Target, a single-stranded DNA-binding protein from an Acidimicrobiales bacterium: MNVVVLHGTLSSDAVTRALPSGDRLVQLELTIREAGSPTASVPLAWIGAPARATSWLAGTELVVRGRVQRRFFRVSGTTSSRTEVVVEAAVPARQRARASALVRAASVVLADGSETDALEVR

Starting binder, a nanobody: QVQLVESGGGLVQAGGSLRLSCAASGNIYKSYLMGWYRQTPGSQRELVATIVNRGGNYAGNTNYVDSVKGRFTISGDNAKNTVYLQMSSLKPEDTAVYYCNLAQSDDDSDDEEDYWGQGTQVTVSS

This is the structural model for those sequences.
């Protein structure tokens, strides 16, 4: 099971990149602040992002569902890596019904996965 | 729906310049992504440049394929729903049909609308 749900605020404007295939990649930097926890900065990558995501500015509050991934790549002959969340769904937090639905979808995935794993062990 | 009309293509010598225009009309949202793609016979369309329109704010919202960085500039005129591709230092390998694209989605929907122009020929001679 690889599911992440995040609620935070963009620290910079969305960055849109075009892949050679023509697919849209939107890169986002999400800052998460919770009482009693250190501030977290989470890089997000959204392949196939909808056009609305390309216009999100710094200060936009988002609810995000995705997966944690670590990518490896070469920089001047040296192997480097980047840990990021690959976005599956994201909406502005002000759209409360859509944000709630996004969170519920993640909970259903975990419940189904737990039940399936329990049955397989038996 | 949305219609896109490209113009500004033509024949130019290597090292020359052209400016492509794409005028969009129809049911266009407040925020949308526009871009230029190009295609040679027997190949798939490839991206050249994109720009995000957020009510006229274009700063920091452009992207280019590496082969055109520093030579091509995408810009927009929100009042006219028009984007431009300023092409400089043109090379024979830039020869292609150039297509305008507009992608938009409603803030309240995951559905995306995707529109294409008819294309304009750019030919760069030695």

The site includes the target's D13 to A18, G22 and R24, much of P50 to L57, and a patch around Q95 and R98. It is rich in arginine and offers backbone groups for hydrogen bonding. Numbering is sequential along each chain, with no antibody scheme. All effects on binding are estimated from modeled structures, and none has been tested experimentally. Each step edits the best design so far, and only improvements are carried forward.

What does S109P, in the binder's CDR3, do to binding?

Prediction: S109P is predicted to impair binding. The backbone of S109 hydrogen-bonds to target R52, whereas the proline variant cannot be placed reliably on the target. Proline's ring may prevent the loop shape that this bond requires.

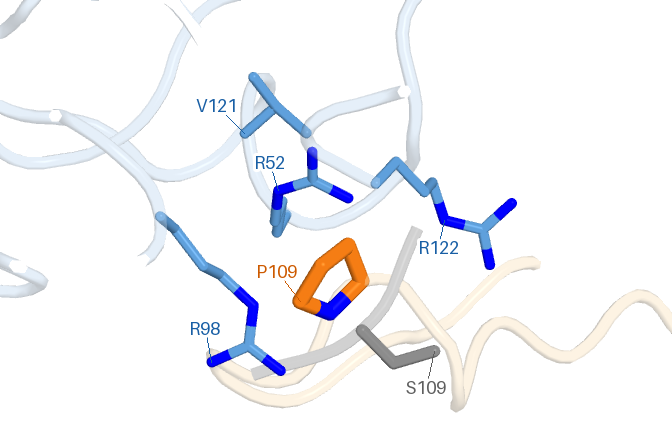
S109P near target R52, R98, V121 and R122, with the old side chain in gray, the new one in orange and target residues in blue. Here and below, any dashes link polar atoms that lie close in one sampled model; a bond that most other predictions lack is treated as absent in the text.

How does the neighboring edit D108F fare?

Prediction: Predicted affinity decreases. D108 only grazes target Q95 and R98, yet phenylalanine leaves no dependable model of the complex. An exposed aromatic ring may suit these positively charged surroundings less well than an acid.

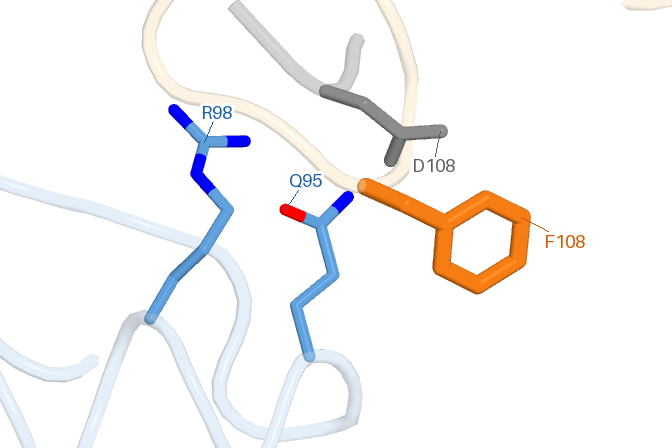
D108F beside target Q95 and R98.

What follows from D106S, also in CDR3?

Prediction: This edit is predicted to improve binding and is kept. Aspartate and serine both merely brush target R52, so the contacts do not explain the gain.

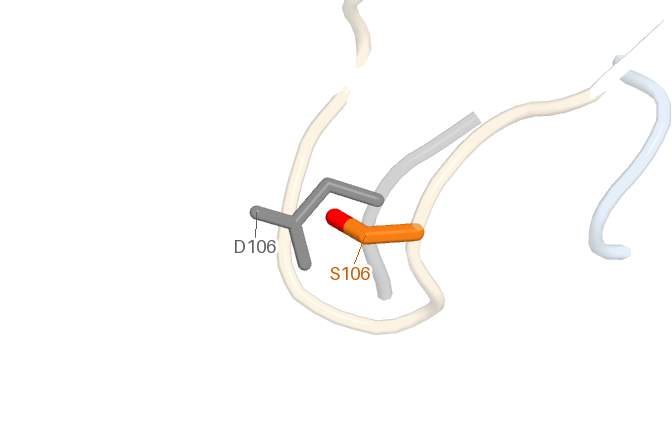
D106S, with no target residue close enough to draw.

What if S106G removes that side chain?

Prediction: S106G is predicted to diminish binding. The position stays at the fringe of target R52, but binder S105 and S109 lose their hydrogen bonds with that residue. Glycine's flexibility may loosen the loop that holds them in place.

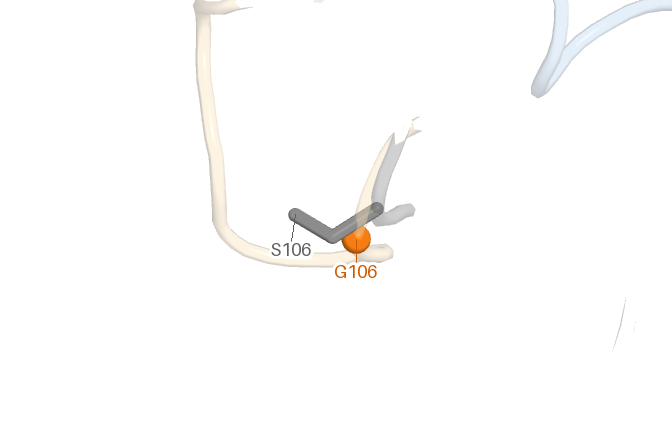
S106G, with no target residue within drawing range.

How does binding respond to S105D in CDR3?

Prediction: Predicted affinity decreases sharply. S105 hydrogen-bonds to the backbone of target R52, while the variant's placement is uncertain. Aspartate is larger and cannot donate a hydrogen bond as serine's hydroxyl can, which probably makes it a poor partner for this backbone.

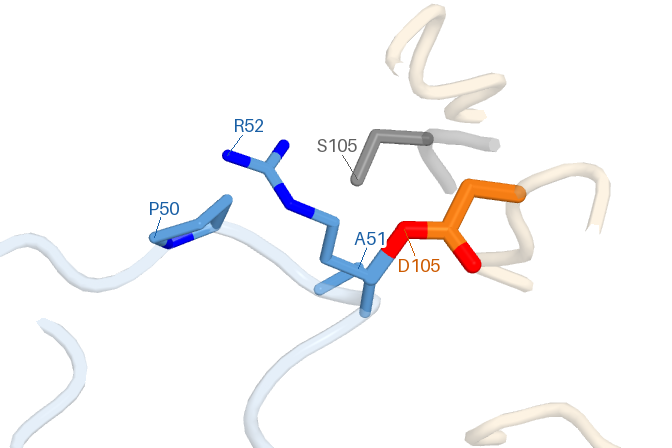
S105D alongside target P50, A51 and R52.

What is the effect of L33V in CDR1?

Prediction: L33V is predicted to boost binding, and it joins D106S. Leucine lies against target R24, whereas valine rests on target T54. Binder V52 also gains contact with target T16, and binder S105 adds a hydrogen bond to the backbone of target A51. The shorter side chain may let the surfaces settle together.

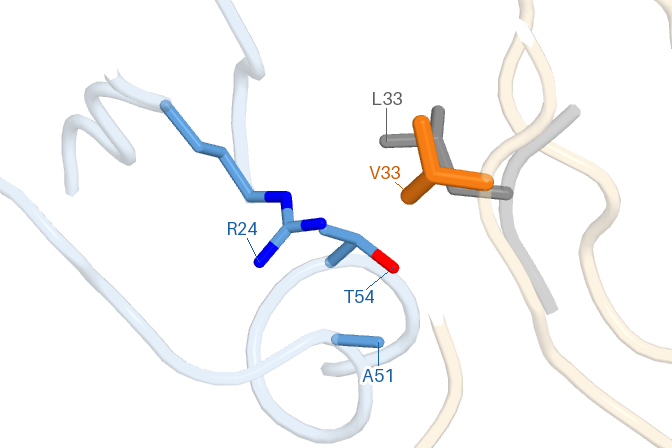
L33V among target R24, A51 and T54.

What happens when D110N replaces a CDR3 acid with its amide?

Prediction: The edit is predicted to impair binding severely. D110 forms salt bridges with target R52 and R98. Asparagine instead hydrogen-bonds to target R98 and the backbone of E120 and R122, and touches V121. Binder E112 gains contact with target A51, while binder S105 loses its bond there. In this design, the new contacts apparently fail to offset the losses.

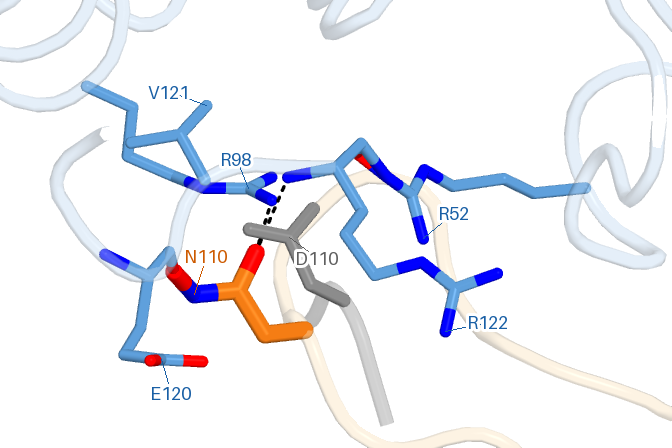
D110N with target R52, R98, E120, V121 and R122.

How does V33W, back in CDR1, compare with the best design so far?

Prediction: With tryptophan, predicted affinity decreases. Packing moves from target T54 to T16 and R24, and hydrogen bonds disappear between binder S31 and target S55 and between binder S105 and the target's A51 backbone. Since valine also outperforms leucine, the position seems to favor a compact side chain.

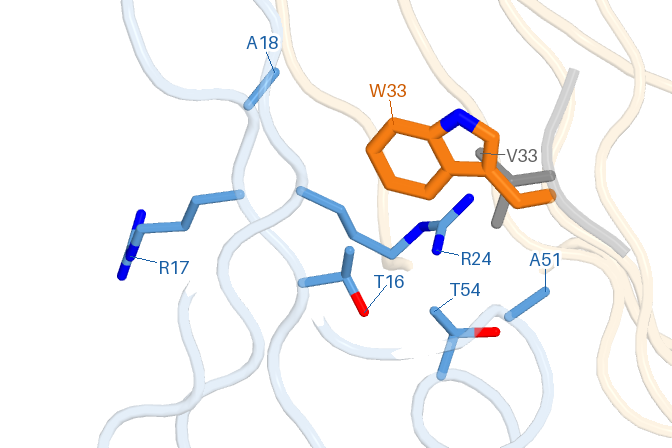
V33W amid target T16, R17, A18, R24, A51 and T54.

What does E112T do in CDR3?

Prediction: It is predicted to diminish binding greatly. Glutamate forms a salt bridge with target R24, lies against P50 and hydrogen-bonds to the A51 backbone. Threonine keeps that hydrogen bond and touches A51, but gives up the rest. Binder V52 also leaves target T16, and binder R54 trades a backbone partner, target A14, for S55. Glutamate's reach and charge may both matter.

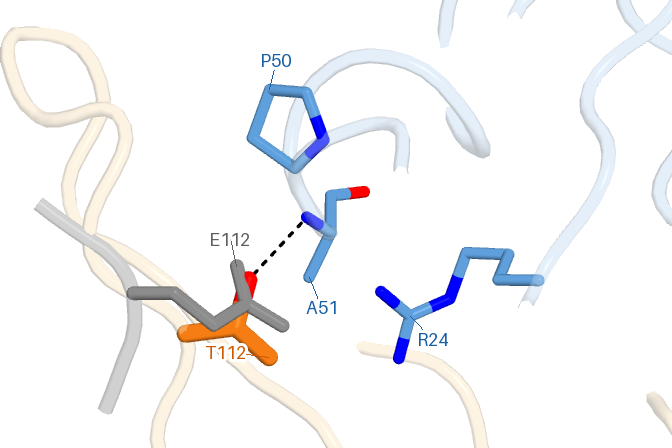
E112T next to target R24, P50 and A51.

What comes of placing a ring in CDR3 with S105F?

Prediction: S105F is predicted to impair binding. Hydrogen bonds to the backbone of target A51 and R52 give way to packing against those residues, and the nanobody shifts. Binder Q44, V52 and N63 gain contact with target S21, S55 and T16, respectively, while binder S31, V33 and V52 lose their links to target S55, T54 and T16. The ring appears too bulky for the earlier fit.

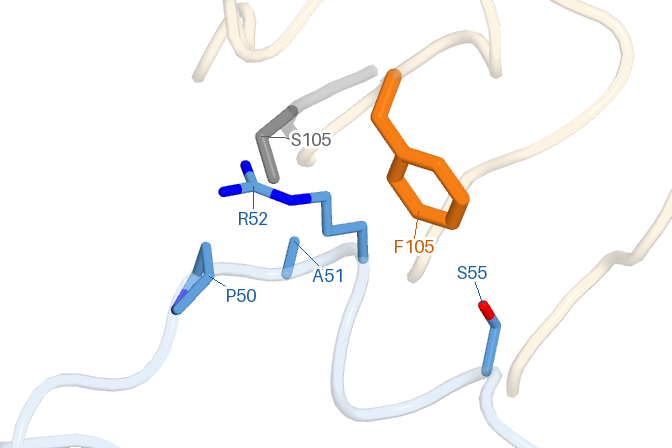
S105F beside target P50, A51, R52 and S55.

How does R54V in the binder's CDR2 affect binding?

Prediction: Predicted affinity decreases. Arginine hydrogen-bonds to the backbone of target A14 and T54 and leans on S55, whereas valine hardly reaches target T54, S55 and L57. A short, nonpolar side chain cannot supply those bonds, which likely accounts for the loss.

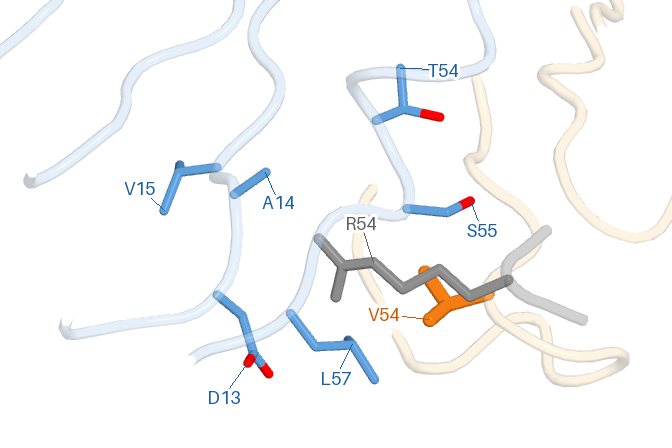
R54V with target D13, A14, V15, T54, S55 and L57.

What about Y32N in CDR1?

Prediction: Predicted affinity increases, so Y32N is retained with L33V and D106S. Neither tyrosine nor asparagine contacts the target consistently. However, binder V33 now meets target A51, and binder D107 gains a hydrogen bond to target W56, suggesting an indirect effect on how the loops sit.

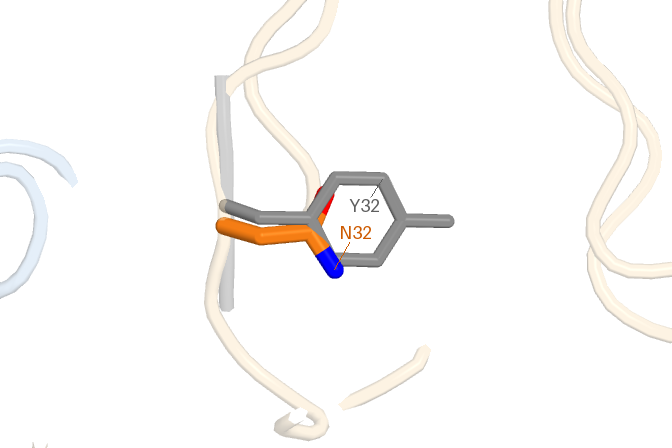
Y32N, with no target residue near enough to show.

With N32 in the binder, what does S105F do?

Prediction: Here it is predicted to diminish binding strongly. Phenylalanine replaces the hydrogen bond to the target's R52 backbone with packing against A51 and R52, and the nanobody shifts again. Binder S31 loses its bond to target S55, binder V33 leaves target T54, and binder R54 loses a salt bridge with target D13. Together with S105D, this points to a need for a small hydrogen-bond donor.

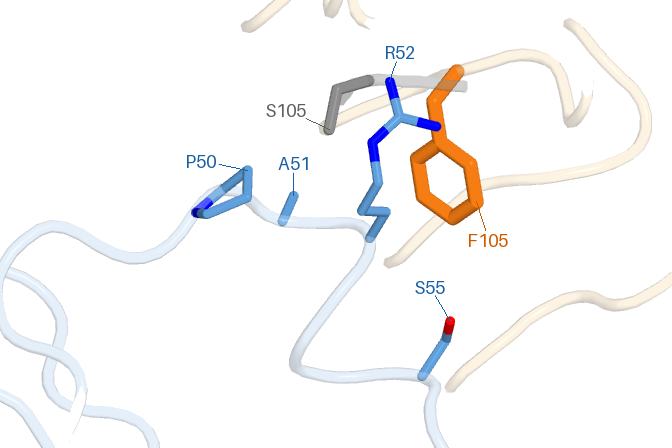
S105F near target P50, A51, R52 and S55.

What results when S106Q lengthens a CDR3 side chain?

Prediction: S106Q is predicted to boost binding and is carried forward. Like serine, glutamine only skims target R52, and binder V33 loses its contact with target A51. These contacts offer no explanation for the improvement.

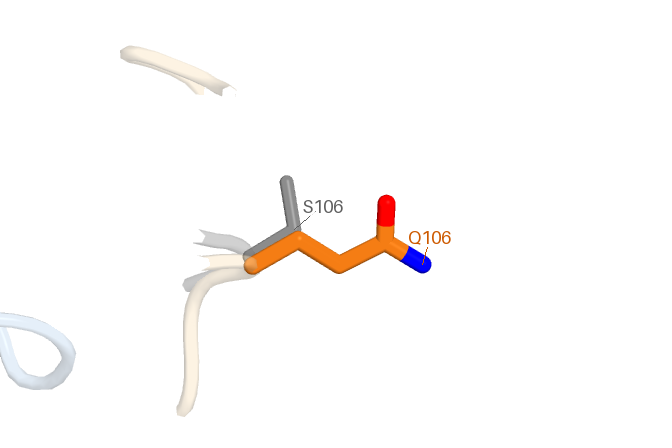
S106Q, with no target residue close enough to appear.

How does R54Q fare in CDR2?

Prediction: Glutamine is predicted to impair binding. It rests against target S55 and L57 but lacks arginine's salt bridge to D13 and bonds to the A14 and T54 backbone. Elsewhere, binder D107 gains a salt bridge with target R94, and binder N61 loses packing against target T16. As with valine, the likely shortfall is arginine's long reach and charged, hydrogen-donating tip.

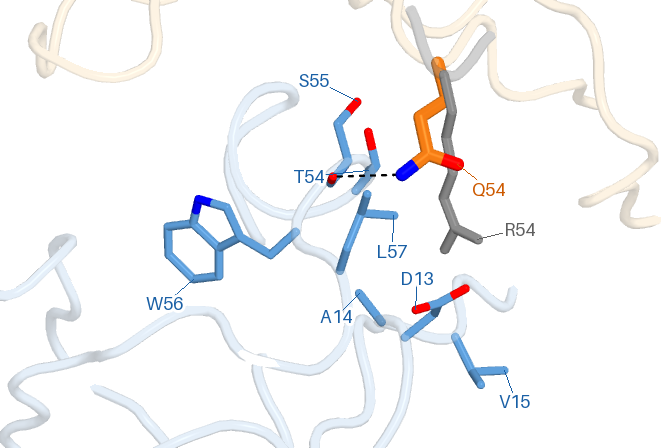
R54Q among target D13 to V15 and T54 to L57.

What does D110N do now that the binder carries N32 and Q106?

Prediction: Predicted affinity is essentially unchanged, and D110 stays. The salt bridges to target R52 and R98 give way to a hydrogen bond with R98, while binder D107 gains a salt bridge to target R94. That pairing, which the earlier D110N step does not gain, may compensate. The cost of this edit thus seems to depend on the surrounding design.

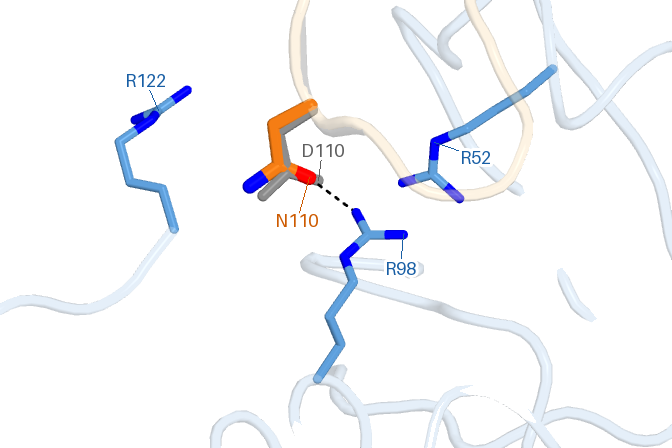
D110N beside target R52, R98 and R122.

What is the outcome of S109G in CDR3?

Prediction: S109G is predicted to diminish binding. Glycine preserves the hydrogen bond from its backbone to target R52, but binder D107 loses its bond to target W56. With proline also disfavored, serine may support a loop shape that neither replacement holds as well.

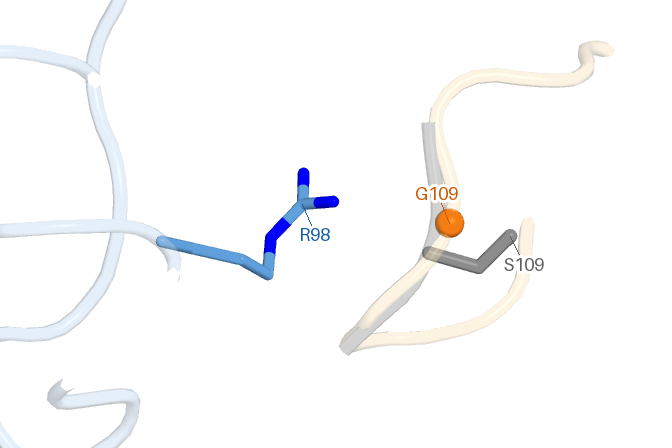
S109G near target R98.

How does binding change with E112V in CDR3?

Prediction: Predicted affinity decreases steeply. Glutamate engages target R24, P50 and the A51 backbone, while the valine variant yields no trustworthy arrangement from which to read contacts. Like threonine, valine is short and uncharged, which supports the inference that pairing with target R24 matters.

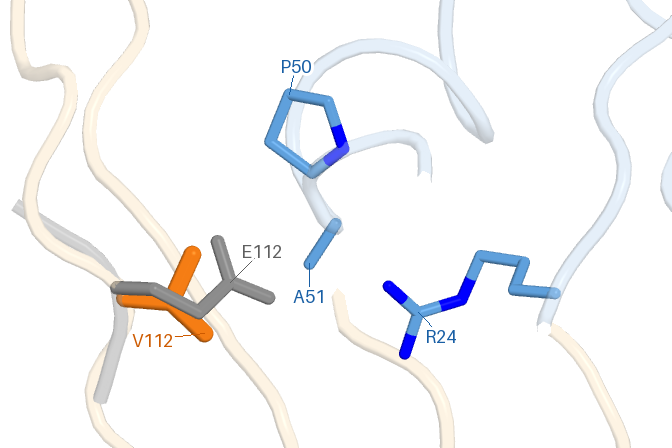
E112V laid onto the earlier design's pose, with target R24, P50 and A51.

The best design overall carries Y32N/L33V/D106Q, and its predicted affinity is far higher than that of the starting nanobody, with a confidently modeled interface. Its sequence is: QVQLVESGGGLVQAGGSLRLSCAASGNIYKSNVMGWYRQTPGSQRELVATIVNRGGNYAGNTNYVDSVKGRFTISGDNAKNTVYLQMSSLKPEDTAVYYCNLAQSQDDSDDEEDYWGQGTQVTVSS

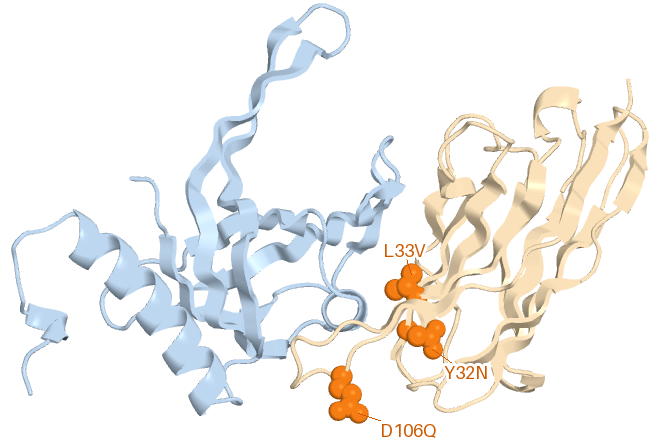
The whole final complex, with the target in pale blue, the binder in pale orange and side chains that differ from the start as orange spheres.

For this target, the predictions favor a binder that meets the arginines with acids and the exposed backbone with hydrogen bonds. In CDR3, that means a long acid at E112 for target R24 and a small hydroxyl side chain at S105 for the target's R52 backbone. Binder D110 pairs with target R52 and R98, though the need for its charge depends on context. Binder D107 bonds to target W56, Q95 and R98, and binder S109 uses its backbone to hold target R52.

Outside CDR3, the predictions favor arginine at binder position 54, spanning target D13, A14 and T54, and a compact valine at binder position 33 against target T54. Binder S31, L47, V52, N61 and N63 also contact the target, but no edit probes them. The neutral amides N32 and Q106 are preferred in the binder despite little or no direct contact. The changes to avoid are short, uncharged residues at binder position 112, an acid or a ring at 105, tryptophan at 33, valine or glutamine at 54, phenylalanine at 108, glycine at 106 or 109, and proline at 109.